Changing an antibody Fv against an Arabidopsis MATH domain

The starting design is an antibody Fv that sits across the strands and neighbouring loops of its target, the MATH domain of the Arabidopsis thaliana protein At3g58340. All structures and binding effects here are computed, not measured, and may be mistaken.

Target: DKKFCWEIKNFSSLNSERCHSVPVVIGDCKWRLVAFPKGYKADYLSLYLEVADFKSLPSGWRRYVKFRACIVNQLSQELSVQQETQRWFDQNAPGWGFENMLLLTELNAKDGGFLVNGQVMIVAEV

Starting design: VH: QITLKESGPTLVKPTQTLTLTCTFSGFVFDDFDMGISWIRQPPGKALEWLALISLHMPDRNNPSLKSRLTVTKDTSKNQVVLTMTNMDPVDTATYYCARVEYYDTLDYWGQGTLVTVSS VL: DIQMTQSPSSLSTSVGDRVTITCRASQGVKKFLAWYQQKPGKAPKLLIYEASKLHSGVASRFSGSGSGTDFTFTISSLQPEDVATYFCQQNLLYPLTFGQGTKLEIK

Backbone model:
Amino acid sequence: DKKFCWEIKNFSSLNSERCHSVPVVIGDCKWRLVAFPKGYKADYLSLYLEVADFKSLPSGWRRYVKFRACIVNQLSQELSVQQETQRWFDQNAPGWGFENMLLLTELNAKDGGFLVNGQVMIVAEV
Amino acid sequence: QITLKESGPTLVKPTQTLTLTCTFSGFVFDDFDMGISWIRQPPGKALEWLALISLHMPDRNNPSLKSRLTVTKDTSKNQVVLTMTNMDPVDTATYYCARVEYYDTLDYWGQGTLVTVSS
Amino acid sequence: DIQMTQSPSSLSTSVGDRVTITCRASQGVKKFLAWYQQKPGKAPKLLIYEASKLHSGVASRFSGSGSGTDFTFTISSLQPEDVATYFCQQNLLYPLTFGQGTKLEIK
């Protein structure tokens, strides 16, 4: 039940295939978001939640997580795009998310509200 | 060095379930888009992709075989297991496991194991 | 499903010759196309990924080009050890699909 915000600055200038947020401690785990800002294979922003330190957790660890992600429309809140999922995370499945979170053409659209002043805002609830 | 090896029965009777294990070494199952894929090749015929399993991305099965295929993983043992139900003589093929990298490209393959389905 | 059609289905040529094999996808696959070599009784070996990138340890005489629906694989100077069947594969959409293969022989 914890919300955190990831502001991706200078979004249009990113060169890397993927980027990640600073980890946030929730319960006994460090969680972070991982994004493919130019898409993985499809023309969508892909967005995932990951246990950032999963290799250092005790053998047999498990966490049941309800994950809600929102790509904020910074001009009109009701146009924000939201998806949710839930599952067990463990050493065999330390991450999960949305391959097709938001079309890149919509995300990058001028005056579309998602990319404002070079910045994209993502709100996650875990 | 990177290796993959398929193990399991080489002869299966029609209607039986095939279980194959891919054991790999020289890499760990820990990169975001890395995975293991199963592929088969009937004698003298083209390759057919069966399934793909990874840590962070959805598992994928060939839709033509979806109801018959199960793929599971055990990262602590460096193993991936393919289960294929209701085998038929047309399923006779060499079965390969391969490492997935570079947006679902198959960069290292096991030697393969021939599975014959006959009465 | 995306059908991959290779041309020619077989080819016989001489050591030192330039070899060209084509692969056509039934719909666009962007750059997501790989080429494999398979020698008799052996597993396929990855040669080219992302249409044109040479996989580690692969000889520089091998190359690939193209995007979208039309792709070309080239051996600049055929060597005796290049006798094999060559396959293309699209890796954009599931199911992943392979071409039917091109059998390359020396003569």
């Amino acid at each position: 039940d914890k919300k955190f915000c990831w502001e991706i600055k200078n979004f249009s200038s990113l060169n890397s295939e993927r980027c990640h947020s600073v980890p946030v401690v929730i319960g006994d785990c460090k969680w972070r978001l991982v994004a493919f800002p130019k898409g993985y294979k499809a023309d969508y922003l892909s967005l995932y939640l990951e246990v950032a330190d999963f290799k250092s957790l005790p053998s047999g660890w498990r966490r049941y997580v309800k994950f809600r992600a929102c790509i904020v429309n910074q001009l009109s809140q009701e146009l924000s795009v939201q998806q949710e999922t839930q599952r067990w995370f463990d050493q065999n499945a330390p991450g999960w998310g949305f391959e097709n979170m938001l079309l890149l053409t919509e995300l990058n659209a001028k005056d579309g509200g998602f990319l404002v002043n070079g910045q994209v805002m993502i709100v996650a609830e875990v | 060095q990177i290796t993959l090896k398929e193990s399991g029965p080489t002869l299966v009777k029609p209607t039986q379930t095939l279980t194959l294990t891919c054991t790999f070494s020289g890499f760990v199952f820990d990169d975001f888009d890395m995975g293991i894929s199963w592929i088969r090749q009937p004698p003298g015929k083209a390759l057919e992709w069966l399934a793909l399993i990874s840590l962070h991305m959805p598992d994928r099965n060939n839709p033509s075989l979806k109801s018959r295929l199960t793929v599971t993983k055990d990262t602590s043992k460096n193993q991936v297991v393919l289960t294929m139900t209701n085998m038929d003589p047309v399923d006779t093929a060499t079965y390969y496991c391969a490492r997935v990298e570079y947006y679902d490209t198959l960069d290292y393959w096991g030697q393969g194991t021939l599975v014959t389905v006959s009465s | 499903d995306i059908q991959m059609t290779q041309s020619p289905s077989s080819l016989s040529t001489s050591v030192g010759d330039r070899v060209t094999i084509t692969c056509r996808a039934s719909q666009g696959v962007k750059k997501f196309l790989a080429w494999y070599q398979q020698k008799p009784g052996k597993a396929p070996k990855l040669l080219i990924y992302e249409a044109s990138k040479l996989h580690s340890g692969v000889a520089s005489r091998f190359s690939g080009s193209g995007s979208g629906t039309d792709f070309t694989f080239t051996i600049s100077s055929l060597q005796p050890e290049d006798v094999a069947t060559y396959f293309c594969q699209q890796n954009l959409l599931y199911p992943l699909t392979f071409g039917q293969g091109t059998k390359l022989e020396i003569k």

Numbering runs sequentially along each chain. Binder residues are marked heavy or light, and all others belong to the target.

Heavy Phe32 in CDR-H1 and heavy Met57 in CDR-H2 cover Phe36 and Tyr48 on the strands. CDR-H3 and the light chain gather around the loop carrying Tyr40, Lys41 and Asp43, while the heavy framework touches Asn92. Each mutant is compared with the parent, the best design so far.

1. What does heavy His56Arg do? Result: Predicted affinity is about the same, and the parent stays. Arginine turns a hydrogen bond with Glu50 into a salt bridge but gives up packing against Glu50 and Pro94, so gain and loss may cancel.

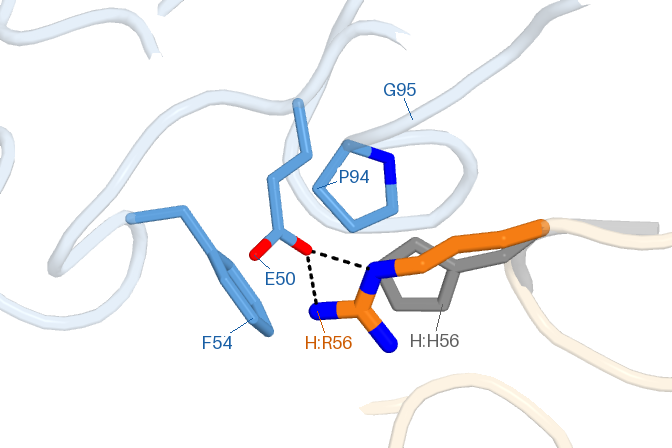
Heavy His56Arg near Glu50, Pro94 and Gly95, with the old side chain gray, the new one orange and target residues blue. Throughout, dashed lines are the polar contacts of just the one model drawn; some don't hold up in repeat predictions, and the text doesn't count them.

2. How does heavy Tyr103Ala/light Asn91Asp fare? Result: This mutant is a poorer predicted binder and is dropped. Alanine in CDR-H3 still touches Tyr40 and Lys41 but loses the tyrosine's hydrogen bond and packing with Glu17. Light Asp91 keeps the backbone hydrogen bond to Lys41, though either change could be responsible.

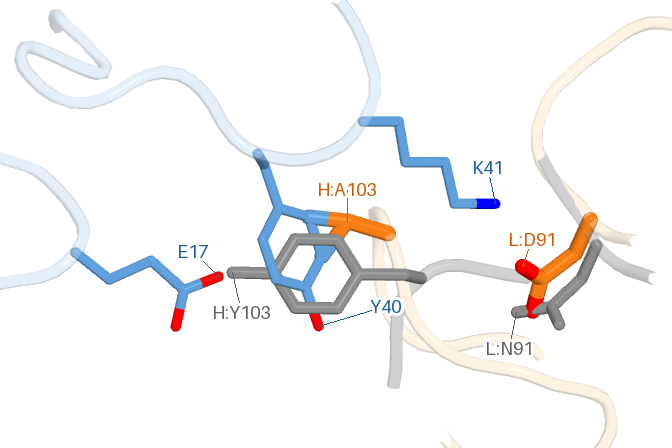
Heavy Tyr103Ala/light Asn91Asp with Glu17, Tyr40 and Lys41.

3. What about heavy Phe32Ile/Met57Arg? Result: The pair leaves predicted affinity essentially unchanged and is not kept. Isoleucine lets go of Arg18 but still covers the hydrophobic patch of Val34, Phe36 and Tyr48. Arginine lies against Tyr40 and Tyr48 as methionine does, without reaching Phe36.

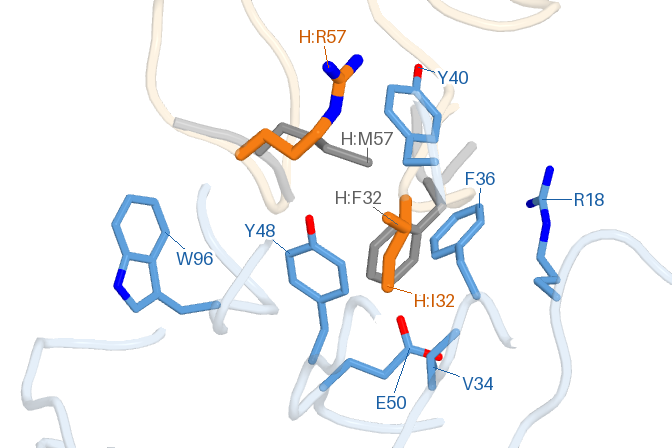
Heavy Phe32Ile/Met57Arg among Arg18, Val34, Phe36, Tyr40 and Tyr48.

4. What happens with heavy Phe32Ile/His56Lys? Result: Predicted affinity is lower, so the parent stands. Lysine forms a salt bridge with Glu50, but isoleucine loses Arg18 and Val34, and heavy Asp31 comes close to Glu50. Thinner packing and repulsion between these acids may outweigh the new bridge.

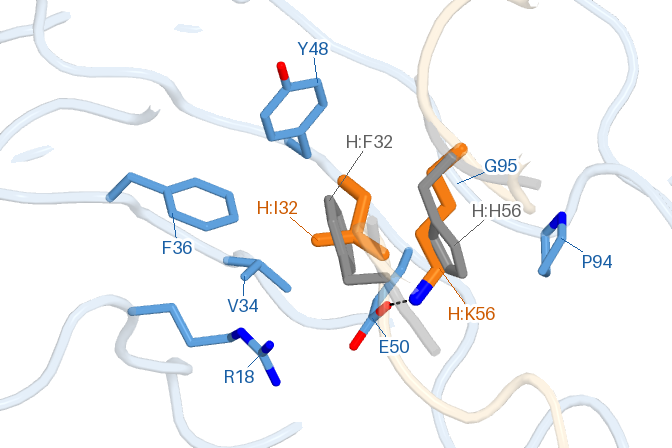
Heavy Phe32Ile/His56Lys with Arg18, Val34, Phe36, Tyr48 and Glu50.

5. What is the effect of light Lys30Met? Result: The mutant is a far poorer predicted binder and is discarded. In the parent, this CDR-L1 lysine pairs with Asp43 and hydrogen-bonds to the Lys41 backbone, roles methionine cannot fill. That loss is a plausible cause, but the mutant cannot be placed reliably on the target.

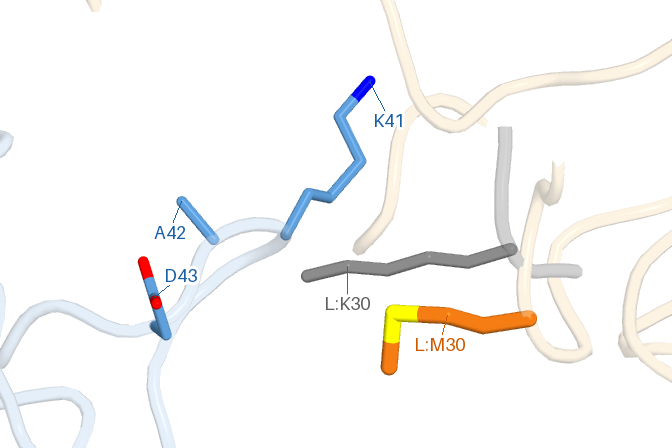
Light Lys30Met beside Lys41, Ala42 and Asp43.

6. How does heavy Leu55Phe compare? Result: Expected affinity hardly moves, and leucine stays. Leucine rests on Asn92 and Pro94, whereas the ring only grazes Phe54 and Pro94. Heavy His56 loses packing too, perhaps offset by new CDR-H1 contacts.

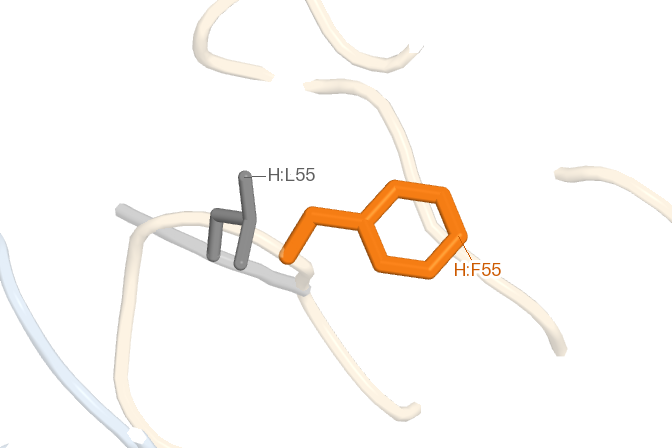
Heavy Leu55Phe, with the old binder laid onto the new pose.

7. What comes of heavy His56Lys/Met57Arg/Arg60Lys? Result: These CDR-H2 changes are expected to enhance affinity, and the mutant becomes the parent. Heavy Lys56 forms a salt bridge with Glu50, heavy Arg57 adds one with Glu99, and heavy Lys60 preserves the existing bridge to Glu99. A more positive loop seems to suit these acids, although no single change can take the credit.

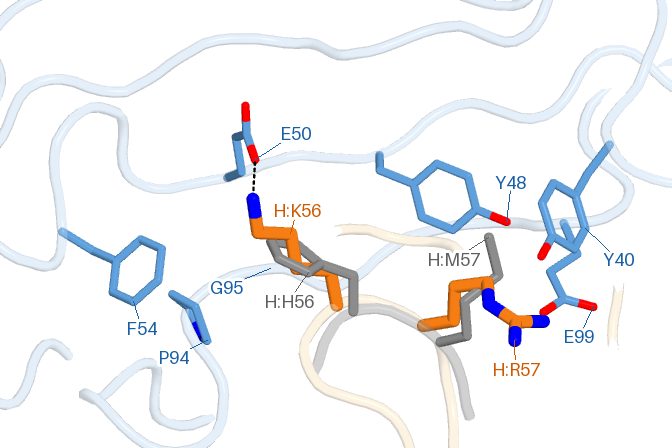
Heavy His56Lys/Met57Arg with Tyr40, Tyr48, Glu50 and Glu99.

8. What does heavy Val28Ser/light Asn91His do? Result: It is expected to reduce affinity and is set aside. Serine hydrogen-bonds to Lys55, which valine only brushes, and histidine retains the backbone bond to Lys41. The cost may lie elsewhere, as hydrogen bonds from heavy Asp33 to Tyr40 and from light Lys30 to Lys41 disappear.

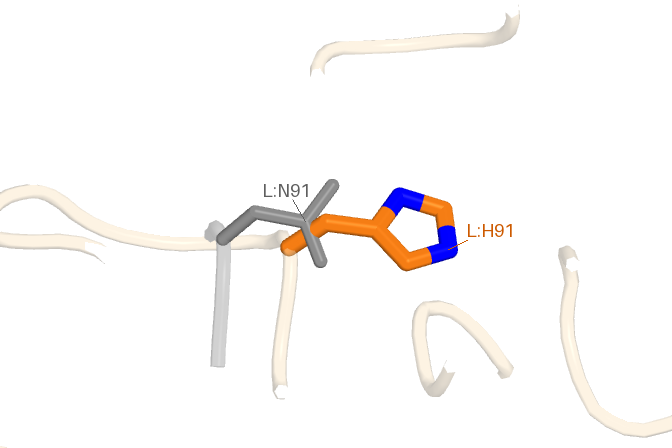
A close view of light Asn91His.

9. What about heavy Asp33Asn/light Lys30Tyr? Result: Predicted affinity is far lower, and neither change is kept. The pair removes the charges that, in the parent, engage Arg18 and Asp43 respectively. No dependable model of the complex emerges, so the new contacts are unknown, but the outcome echoes light Lys30Met.

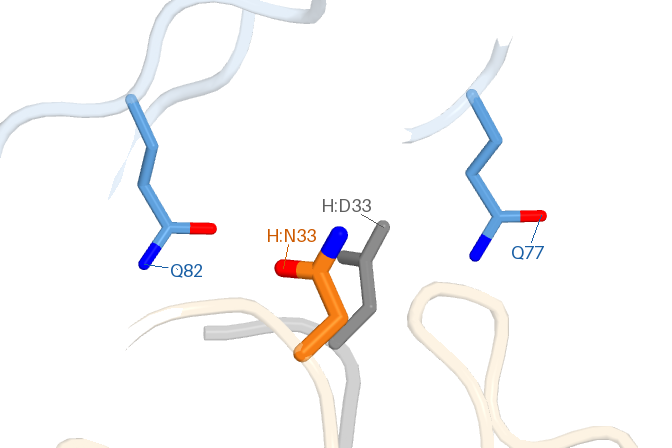
Heavy Asp33Asn with Gln77 and Gln82, the old binder laid onto the new pose.

10. How does heavy Asp33Glu/Tyr102Lys fare? Result: This is a better predicted binder and the new parent. Glutamate keeps the Arg18 salt bridge and Tyr40 hydrogen bond without sitting close to Glu17, as aspartate does. Lysine pairs with Glu17, replacing a tyrosine that has no stable contact. Both changes may therefore help accommodate the same acid.

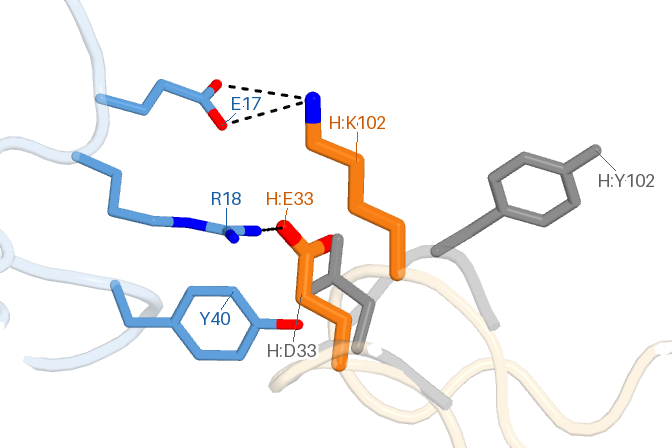
Heavy Asp33Glu/Tyr102Lys beside Glu17, Arg18 and Tyr40.

11. What happens with heavy Arg57Glu/Glu101Gln? Result: Predicted affinity falls, and the parent remains. Heavy Glu57 leaves Tyr48 and Glu99 for Arg87 and the strand around Trp96, while heavy Gln101 still only skims Tyr40. Salt bridges from heavy Lys56 to Glu50 and heavy Asp30 to Lys55 are lost, suggesting a costly rearrangement.

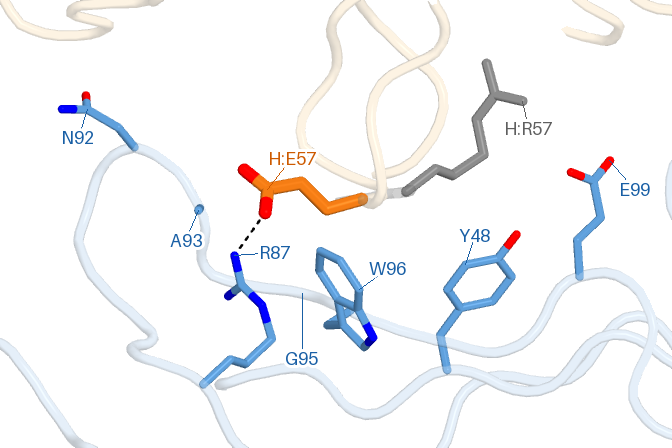
Heavy Arg57Glu with Tyr48, Arg87, Trp96 and Glu99.

12. What follows from heavy Asp104Ala/light Phe32Gln? Result: The changes are expected to reduce affinity and are dropped. Lys41 loses both its salt bridge to the aspartate and its packing against the ring. It probably benefits from having its charge paired and its hydrocarbon stem covered, though this mutant cannot separate the two.

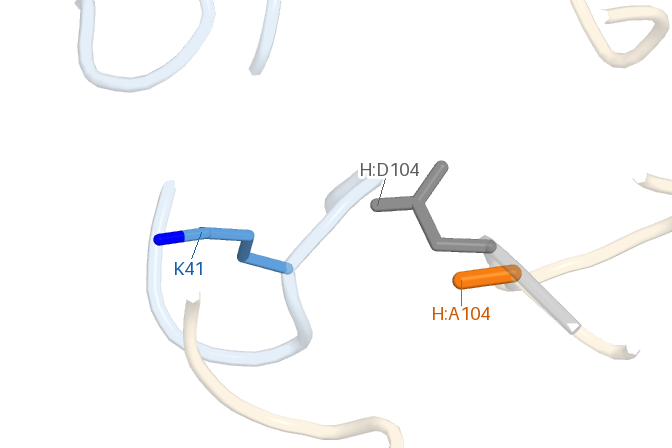
Heavy Asp104Ala beside Lys41.

13. How does heavy Phe32Ile/light Asn91His compare? Result: Predicted affinity is slightly higher, and both changes carry forward. Isoleucine holds Arg18, Val34 and Tyr48 but leaves Glu50, and histidine keeps the backbone bond to Lys41. Added packing by heavy Asp30 and heavy Glu33 may help. Each change also appears in an earlier, poorer mutant, so context seems to matter.

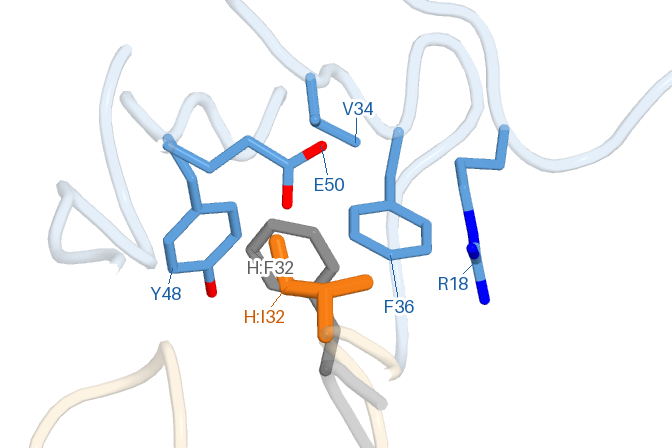
Heavy Phe32Ile among Arg18, Val34, Phe36, Tyr48 and Glu50.

14. What does heavy Val28Gln/Ile32Trp do? Result: It gives a slightly poorer predicted binder, so the parent stays. Glutamine finds no lasting partner. Tryptophan extends the packing to Phe36 and Glu50, but neighbouring heavy Glu33 loses its salt bridge with Arg18, possibly because the larger ring shifts the loop.

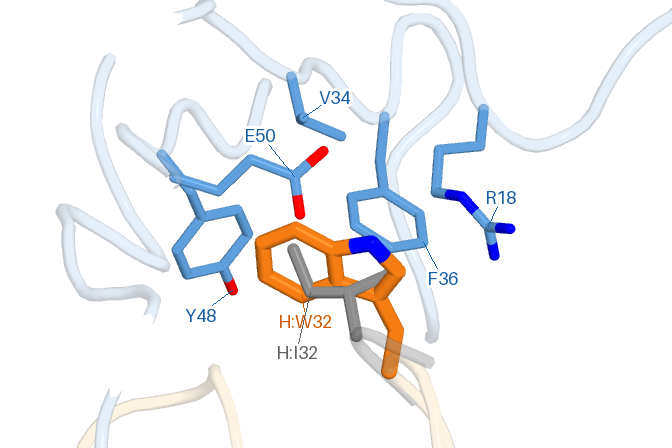
Heavy Ile32Trp with Arg18, Val34, Phe36, Tyr48 and Glu50.

15. What about heavy Lys56Met/light His91Asn? Result: Predicted affinity is roughly level, and the parent is retained. Methionine trades the lysine's contacts, including the Glu50 salt bridge, for packing against Phe36 and Tyr48, which may compensate. Light Asn91 makes the same backbone bond to Lys41 as histidine.

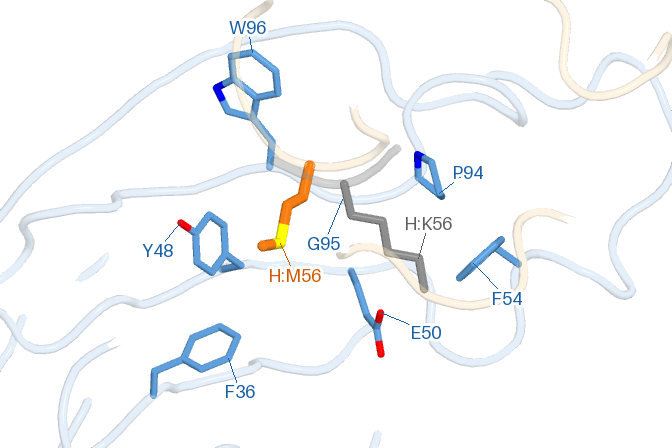
Heavy Lys56Met near Phe36, Tyr48, Glu50 and Trp96.

16. What is the effect of heavy Phe29Leu? Result: The change is expected to enhance affinity and joins the parent. Phenylalanine only brushes Phe54 and Lys55, and leucine makes no consistent contact, so direct packing does not explain the gain. Adjacent heavy Asp30 regains its salt bridge with Lys55, hinting at an indirect effect on CDR-H1.

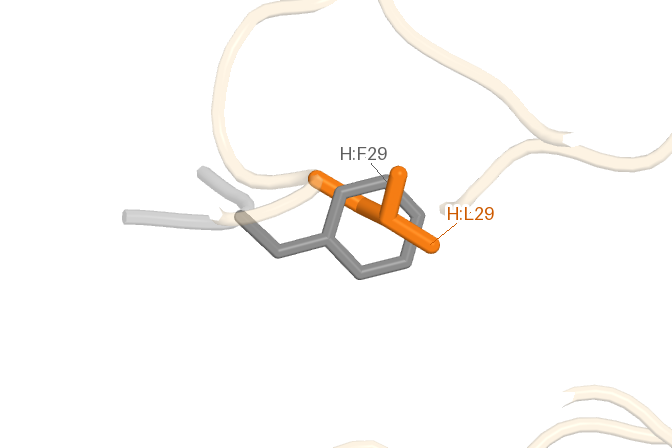
A close view of heavy Phe29Leu.

17. How does heavy Ile32Trp fare alone? Result: Predicted affinity is lower, and isoleucine stays. Tryptophan exchanges Phe36 for Glu50, while heavy Asp30 loses its hold on Phe54 and Lys55. The bulky ring may unsettle the rest of its loop.

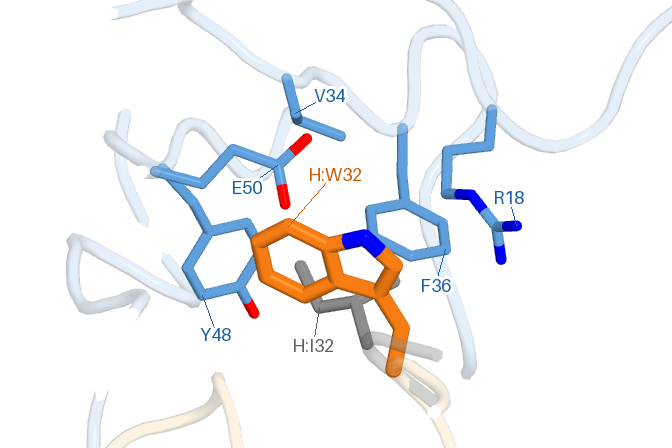
Heavy Ile32Trp among Arg18, Val34, Phe36, Tyr48 and Glu50.

18. What comes of light Phe32Tyr/Tyr94Lys? Result: The mutant is a poorer predicted binder and is not kept. Light Tyr32 lies against Lys41 just as phenylalanine does. The new CDR-L3 lysine pairs with Glu99 but also approaches Lys41, and that repulsion may outweigh the bridge.

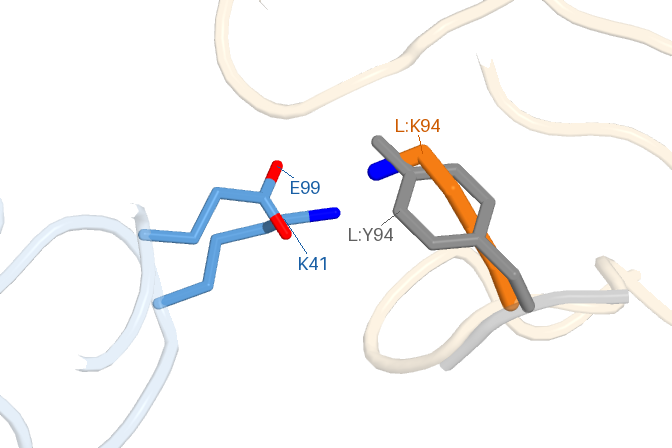
Light Tyr94Lys with Lys41 and Glu99.

The best design overall is mutant 16, a far better predicted binder than the start, with a confidently modelled interface. It carries heavy Phe29Leu/Phe32Ile/Asp33Glu/His56Lys/Met57Arg/Arg60Lys/Tyr102Lys and light Asn91His.

Final design: VH: QITLKESGPTLVKPTQTLTLTCTFSGFVLDDIEMGISWIRQPPGKALEWLALISLKRPDKNNPSLKSRLTVTKDTSKNQVVLTMTNMDPVDTATYYCARVEKYDTLDYWGQGTLVTVSS VL: DIQMTQSPSSLSTSVGDRVTITCRASQGVKKFLAWYQQKPGKAPKLLIYEASKLHSGVASRFSGSGSGTDFTFTISSLQPEDVATYFCQQHLLYPLTFGQGTKLEIK

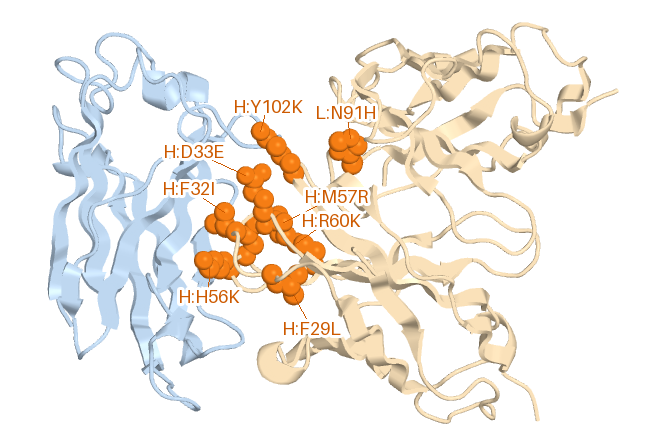
The whole final complex, with the target pale blue, the binder pale orange and side chains that differ from the start as orange spheres.

What does this target want from a binder? The predictions favor matched charges around a hydrophobic centre. Isoleucine or phenylalanine at heavy 32 covers Val34, Phe36 and Tyr48, with leucine preferred nearby at heavy 29. Acids at heavy 30, 31 and 33 meet Lys55 and Arg18, and lysine at heavy 102 meets Glu17. Basic residues at heavy 56, 57 and 60 suit the surface bearing Glu50 and Glu99, although methionine appears tolerated at heavy 56. Around the loop from Tyr40 to Asp43, the models favor lysine at light 30 above all, along with an acid at heavy 104 and aromatic rings at heavy 103 and light 32.

The predictions argue against removing the charge at light 30 or placing tryptophan at heavy 32. Less certainly, since the evidence comes from paired changes, they also disfavor an acid at heavy 57, stripping Lys41 of its partners, or putting another positive charge beside it at light 94.